Side-chain swaps in a minibinder against a Spirochaetia anti-sigma factor antagonist

The site on this anti-sigma factor antagonist from Spirochaetia posed a mixed chemical problem: a binder had to cover leucine, isoleucine and valine side chains while accommodating small polar serines and long, charged arginines.

Target sequence: MQIEVRNLERASILNLKGRLDLEHVARLSESVMEALNRSQKYIVLNMIDVTDISSTGIGRILQLSRECESRGAALALSDPSAVVEYVLDLARLKDIFQIYASDQEALEKLQR

Starting minibinder, 67 residues: GKFSPEEIEELREEFSEFIRENVPPDQQPEFQEFAEGYLEALADSDAFEDLEEFIEAFKETLLAFLQ

In silico complex, binder last:
């Protein structure tokens, strides 16, 4: 999994590419924590290029979302691929995560 | 919350049992970790009406990961 980070004024966009699984969740955690350490208020995980997601990947995103909330930030997902959207629907996590069709929509809705 | 401590423990036991019955032993620790995170995130939410719905959603999700 590769992660490309774009830092905006109050938000970080993390473009995730490839598999989000046990071997790659540490990198995701590091990138999210780095954004929090920069005092970002909004962290957007762009998932358009996520080709697969494991139970460990889902679990880590849940954990990171709670960490963001504890620091007064918000974590959202954008552009979920078909496989990711299927898993989120099945797990009933669509109501737990803030999910948007694009990075732009996420930034507009999160910033109110 | 929406679920009592006894109900939370029942969910945890159901999740653990399903993992033991359906997940290869070498993958079980990862799924037990997922199960605890899933329970923590959703137990205080309005995502589920009752225990049966919660358990079914977990089982469906886990089976999707195994396929």
């Amino acid at each position: 999994m590769q992660i490309e980070v774009r830092n905006l004024e109050r938000a970080s966009i993390l473009n995730l590419k490839g598999r989000l699984d046990l071997e790659h969740v540490a990198r995701l955690s590091e990138s999210v924590m780095e954004a929090l350490n920069r005092s970002q208020k909004y962290i957007v995980l762009n998932m358009i290029d996520v080709t697969d997601i494991s139970s460990t990947g889902i679990g880590r995103i849940l954990q990171l979302s709670r960490e963001c909330e504890s620091r007064g930030a918000a974590l959202a997902l954008s552009d979920p691929s078909a496989v990711v959207e299927y898993v989120l629907d099945l797990a009933r996590l669509k109501d737990i995560f803030q999910i948007y069709a694009s990075d732009q929509e996420a930034l507009e809705k999160l910033q109110r | 919350g929406k679920f009592s401590p006894e109900e939370i423990e029942e969910l945890r036991e159901e999740f653990s049992e399903f993992i033991r019955e359906n997940v290869p032993p070498d993958q079980q620790p990862e799924f037990q970790e997922f199960a605890e995170g899933y329970l923590e995130a959703l137990a205080d939410s309005d995502a589920f009406e009752d225990l049966e719905e919660f358990i079914e959603a977990f089982k469906e999700t886990l089976l999707a990961f195994l396929q």

All structures and binding outcomes here were predictions, with no affinity measurements behind them.

At the start, binder helix 2 ran from target Leu22 and Ser55 to Leu93 and Ile96, while helix 3 met Ser54, Ser55, Ile58, Val87 and Leu90 through Arg92. Each round made one or more swaps in the best design so far, called the current lead.

Round 1. F34W enlarged a helix 2 phenylalanine that rested against target Ser55 and Ile58. The swap was predicted to impair binding and was dropped. No reliable bound arrangement emerged, so crowding by the larger indole was only a possible explanation.

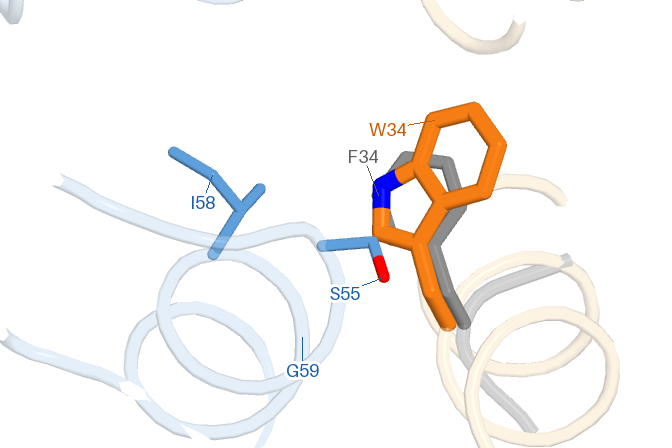
F34W near target Ser55, Ile58 and Gly59, with the old side chain gray, the new one orange and target residues blue. Dashes in these pictures mark polar contacts in a single prediction; a bond that most other predictions lack is treated as absent in the text.

Round 2. F65Y added a hydroxyl to the helix 3 ring that touched target Ser54, Ser55, Ile58 and Val87. This variant was expected to be a weaker binder than the start. It could not be placed with confidence; burying the hydroxyl may have been costly.

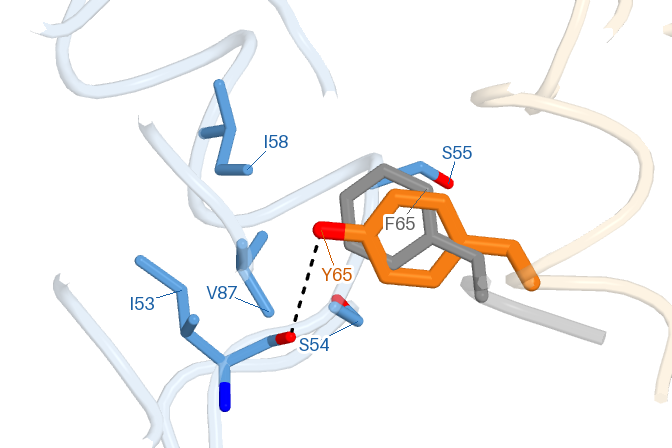
F65Y beside target Ser54, Ser55, Ile58 and Val87.

Round 3. L42W replaced a helix 2 leucine lying against target Leu93 and Ile96. Weaker binding was predicted, and the starting design remained the current lead. The modelled complex was uncertain, perhaps because a rigid indole did not fit where leucine had.

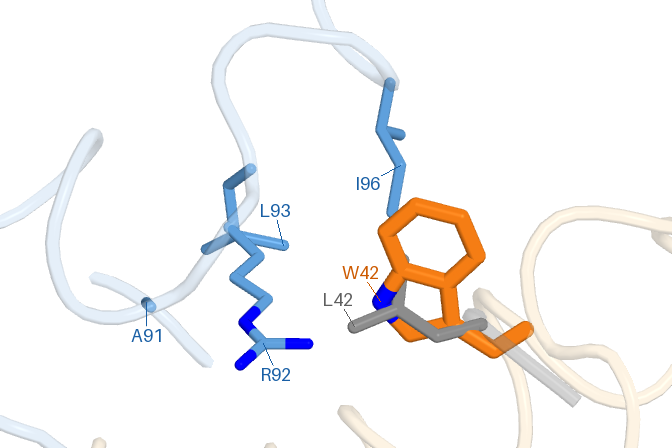
L42W with target Ala91, Arg92, Leu93 and Ile96.

Round 4. A57V added two methyl groups to a helix 3 alanine that touched target Arg92. It was predicted to improve binding and was kept. Val57 reached target Ala91 as well as Arg92, and binder Glu53 gained packing against Arg92. The branched side chain probably filled space that alanine had left open.

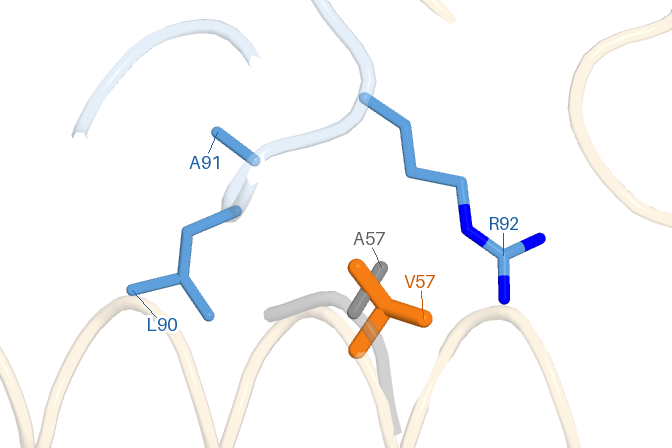
A57V next to target Leu90, Ala91 and Arg92.

Round 5. S45D put a negative charge on a binder loop position that only grazed target Ile96. The result was expected to be a weaker binder and was set aside. Asp45 made fuller contact with Ile96, but a hydrocarbon neighbour likely offered little compensation for any water the carboxylate lost.

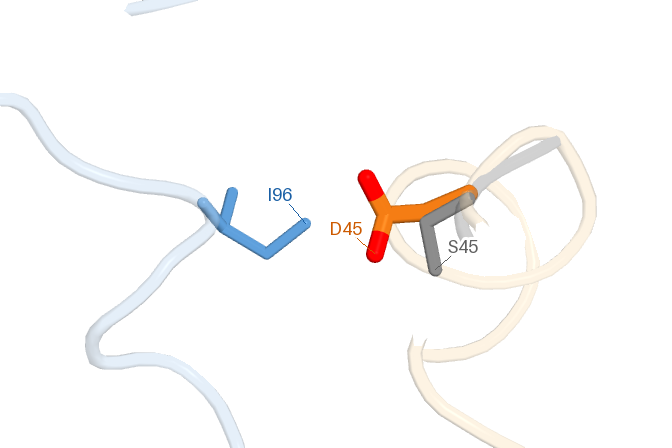
S45D beside target Ile96.

Round 6. G37N gave a side chain to a helix 2 glycine in marginal contact with target Leu62. Binding was predicted to improve, making this the current lead. Asn37 lay against target Gly59 and hydrogen-bonded to Arg66. These contacts may have explained the gain, although replacing flexible glycine could also have steadied the helix.

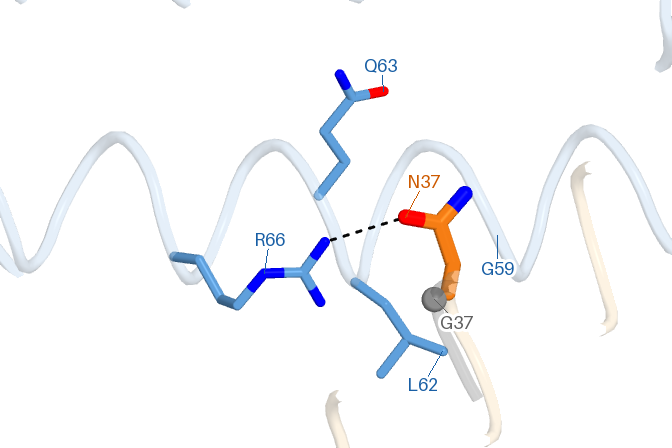
G37N among target Gly59, Leu62, Gln63 and Arg66.

Round 7. F34Q/Y38T exchanged two helix 2 aromatics for smaller polar residues. Phe34 had covered target Ser55 and Ile58, while Tyr38 had touched Ala91 and Leu93 and hydrogen-bonded to the Ala91 backbone. The pair was predicted to impair binding severely and was discarded. No dependable complex was obtained. Loss of aromatic packing was a plausible cause, but neither swap was tested alone.

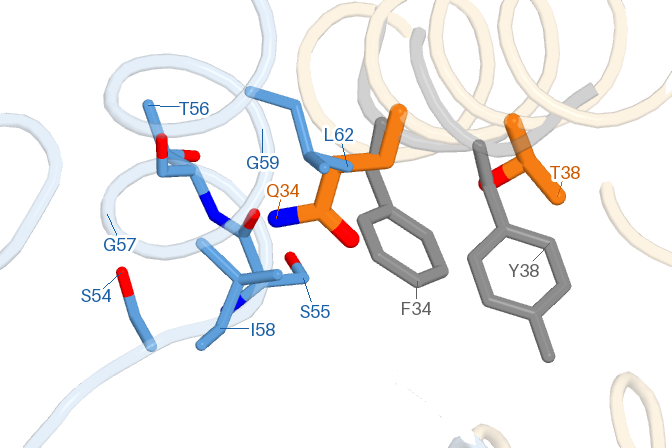
F34Q/Y38T laid onto the earlier design's pose, near target Ser55, Ile58, Gly59 and Leu62.

Round 8. N37W/F65L changed both contacting helices. Asn37 had met target Gly59 and Arg66, and Phe65 by then touched Ser54, Ser55 and Val87. The variant was expected to be a stronger binder, and both swaps were carried forward. Trp37 traded the hydrogen bond for packing against target Leu62 and Gln63, Leu65 contacted Ser55, Ile58 and Val87, and binder Glu53 lost its packing against Arg92. Better nonpolar fit at either swapped position could have accounted for the gain.

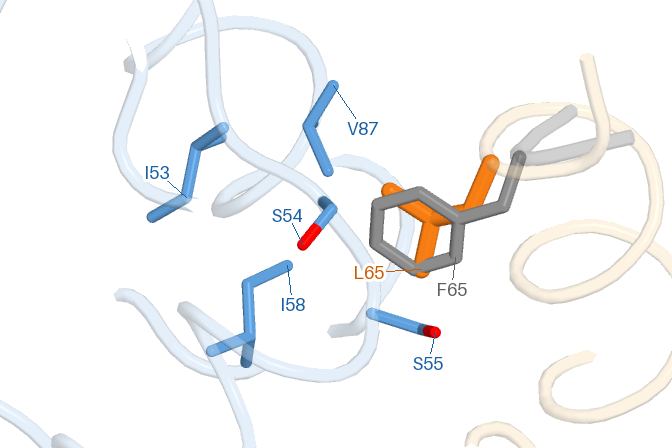
F65L with target Ser54, Ser55, Ile58 and Val87.

Round 9. E30I/E40F made two helix 2 glutamates hydrophobic. Glu30 had touched target Leu22, and Glu40 had lain against Arg66 in a salt bridge. A much weaker binder was predicted, so the current lead stood. Ile30 still touched Leu22, while Phe40 packed against Arg66 with a backbone hydrogen bond in place of the salt bridge. Binder Leu65 lost target Val87, suggesting a disturbance beyond the swapped positions.

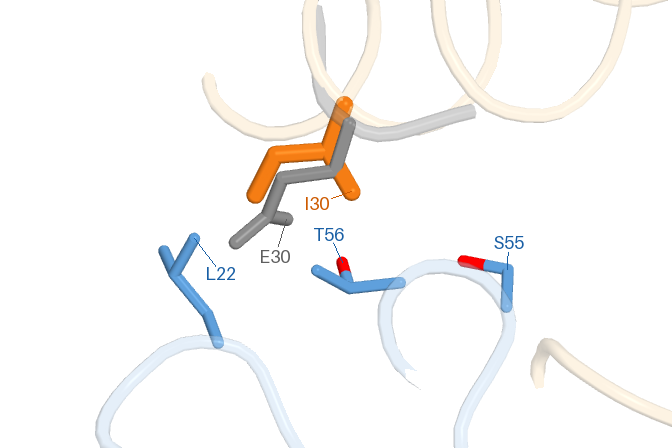
E30I near target Leu22, Ser55 and Thr56.

Round 10. F31L removed a helix 2 ring that sat against target Ser55. The swap was predicted to impair binding and was not kept. Leu31 only brushed the serine, so the reach of the ring probably mattered.

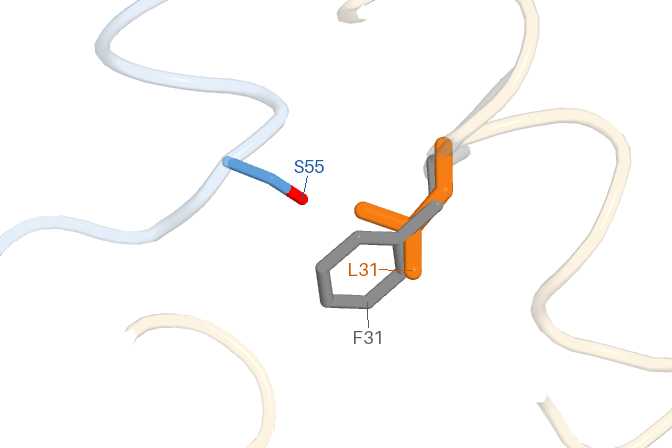
F31L beside target Ser55.

Round 11. E33M/E40L replaced binder Glu33, which skimmed target Arg60 and Gln63, and Glu40, the salt-bridge partner of Arg66. Predicted binding was essentially unchanged, and the current lead stayed. Met33 made no lasting target contact, and Leu40 scarcely reached Arg66. The salt bridge therefore seemed dispensable here, and its loss alone was unlikely to explain round 9.

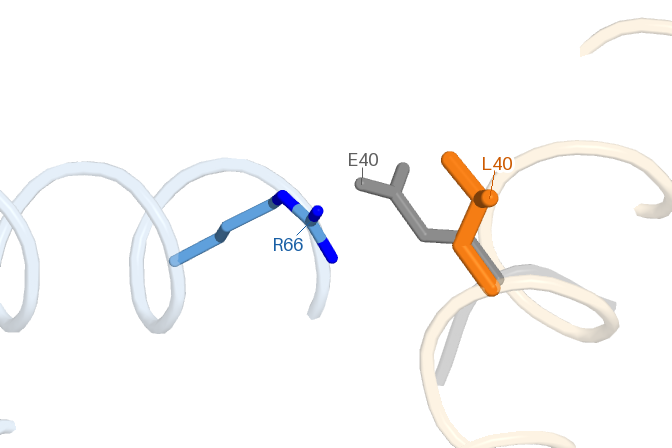
E40L beside target Arg66.

Round 12. P29E/V57A changed a helix 2 proline with no persistent target contact and reverted the valine that touched target Ala91 and Arg92. The variant was expected to be a far weaker binder and was dropped. Glu29 also lacked steady contact, Ala57 only grazed target Leu90 and Arg92, and binder Leu65 gained Ser54. Lost valine packing was a likely contributor given round 4, though an effect of P29E could not be excluded.

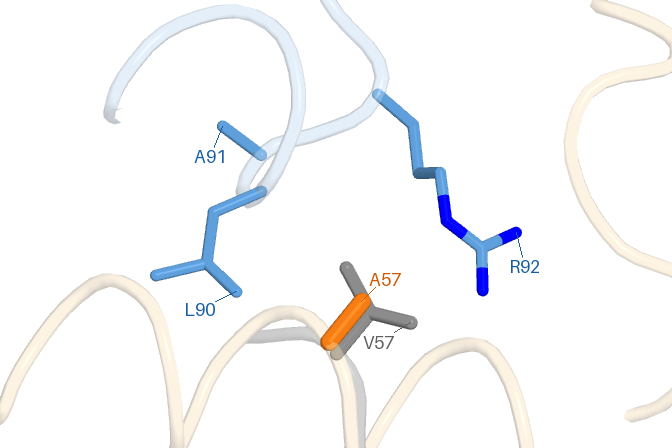
V57A with target Leu90, Ala91 and Arg92.

Round 13. S45L placed a hydrophobic side chain at the binder loop serine that lightly touched target Ile96. It was predicted to impair binding greatly, and serine was retained. Leu45 packed against Ile96, so the contacts did not explain the result. Since aspartate had also fared poorly, the loop may have needed a small residue to hold its shape.

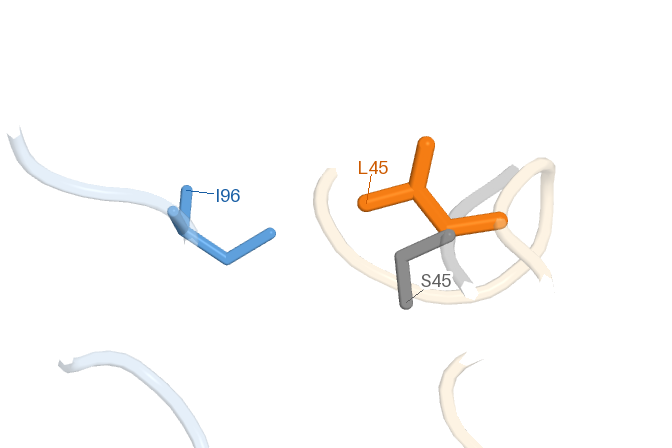
S45L next to target Ile96.

Round 14. A47I/A64F enlarged two binder alanines. Ala47 in the loop had made a backbone hydrogen bond to target Arg92, and Ala64 in helix 3 had just reached Leu90. The pair was predicted to improve binding and joined the current lead. Ile47 lay against target Arg92 and Ile96 without that hydrogen bond, while Phe64 covered Tyr86, Val87 and Leu90. Wider nonpolar coverage probably helped, although each swap's share was unknown.

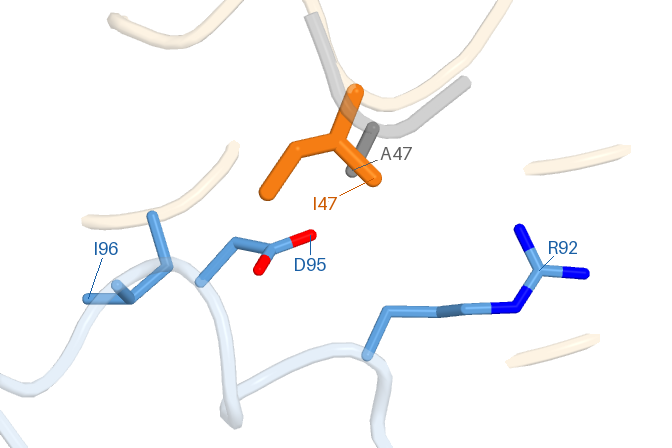
A47I among target Arg92, Asp95 and Ile96.

Round 15. I19V shortened a helix 1 isoleucine that had no sustained contact with the target. This design was expected to be a weaker binder and was set aside. Val19 made no such contact either, leaving the result unexplained at the interface; looser packing within the binder was one possibility.

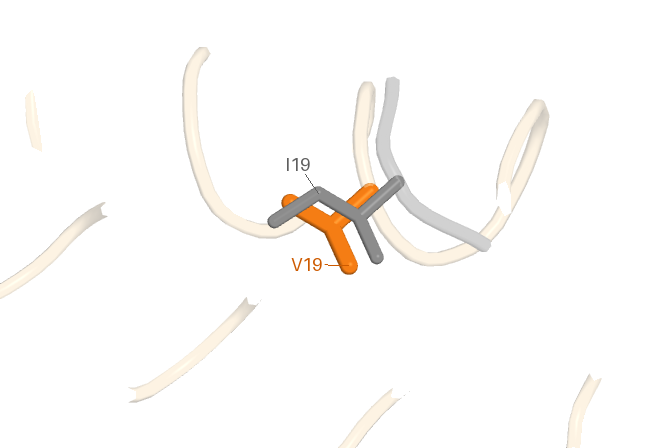
I19V, with no target residue close enough to be drawn.

Round 16. T61M lengthened a helix 3 threonine that rested on target Ala91. Binding was predicted to be sharply impaired, and threonine stayed. Met61 touched Leu90 as well as Ala91, but binder Val57 lost Ala91 and Leu65 lost Val87. The longer side chain may have pushed its neighbours away from the target.

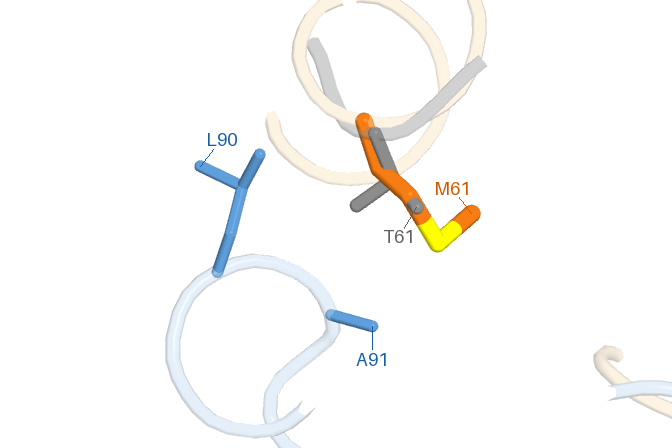
T61M near target Leu90 and Ala91.

The best design overall came from round 14. It carried G37W/A47I/A57V/A64F/F65L, had a confidently modelled interface and was expected to be a far stronger binder than the start.

Final sequence: GKFSPEEIEELREEFSEFIRENVPPDQQPEFQEFAEWYLEALADSDIFEDLEEFIEVFKETLLFLLQ

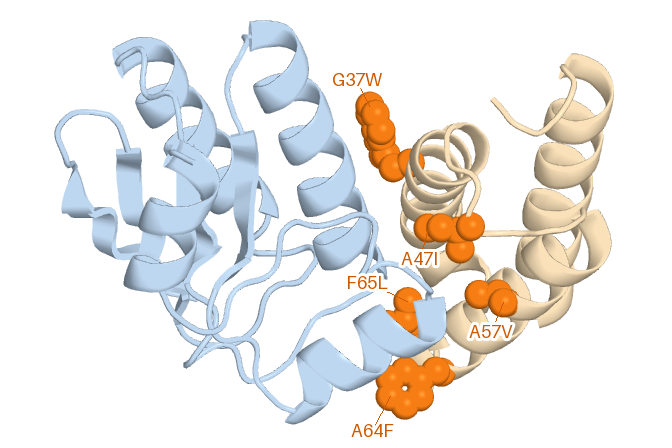
The whole final complex, with the target pale blue, the binder pale orange and side chains that differ from the start as orange spheres.

The predictions favored broad, mostly nonpolar coverage with closely matched side-chain sizes. On binder helix 2, that meant Phe31 and Phe34 over target Ser55, with Phe34 also on Ile58; Trp37 across Gly59, Leu62 and Gln63; Tyr38 at Ala91 and Leu93; and Leu42 against Leu93 and Ile96. On helix 3, it meant compact Val57 and Thr61 at target Ala91, aromatic Phe64 over Tyr86, Val87 and Leu90, and Leu65 against Ser55, Ile58 and Val87. Binder Ile47 and Phe48 packed against target Arg92, which paired with Glu53. Support for Trp37, Ile47, Phe64 and Leu65 came only from paired swaps. Binder Glu33 and Glu40 ended in salt bridges with target Arg60 and Arg66, though both had seemed replaceable earlier.

The predictions disfavored tryptophan at binder positions 34 and 42, tyrosine at 65, methionine at 61, and aspartate or leucine at 45. They also argued against trimming Phe31, Val57 or Ile19, putting small polar residues at both 34 and 38, or combining Ile30 with Phe40.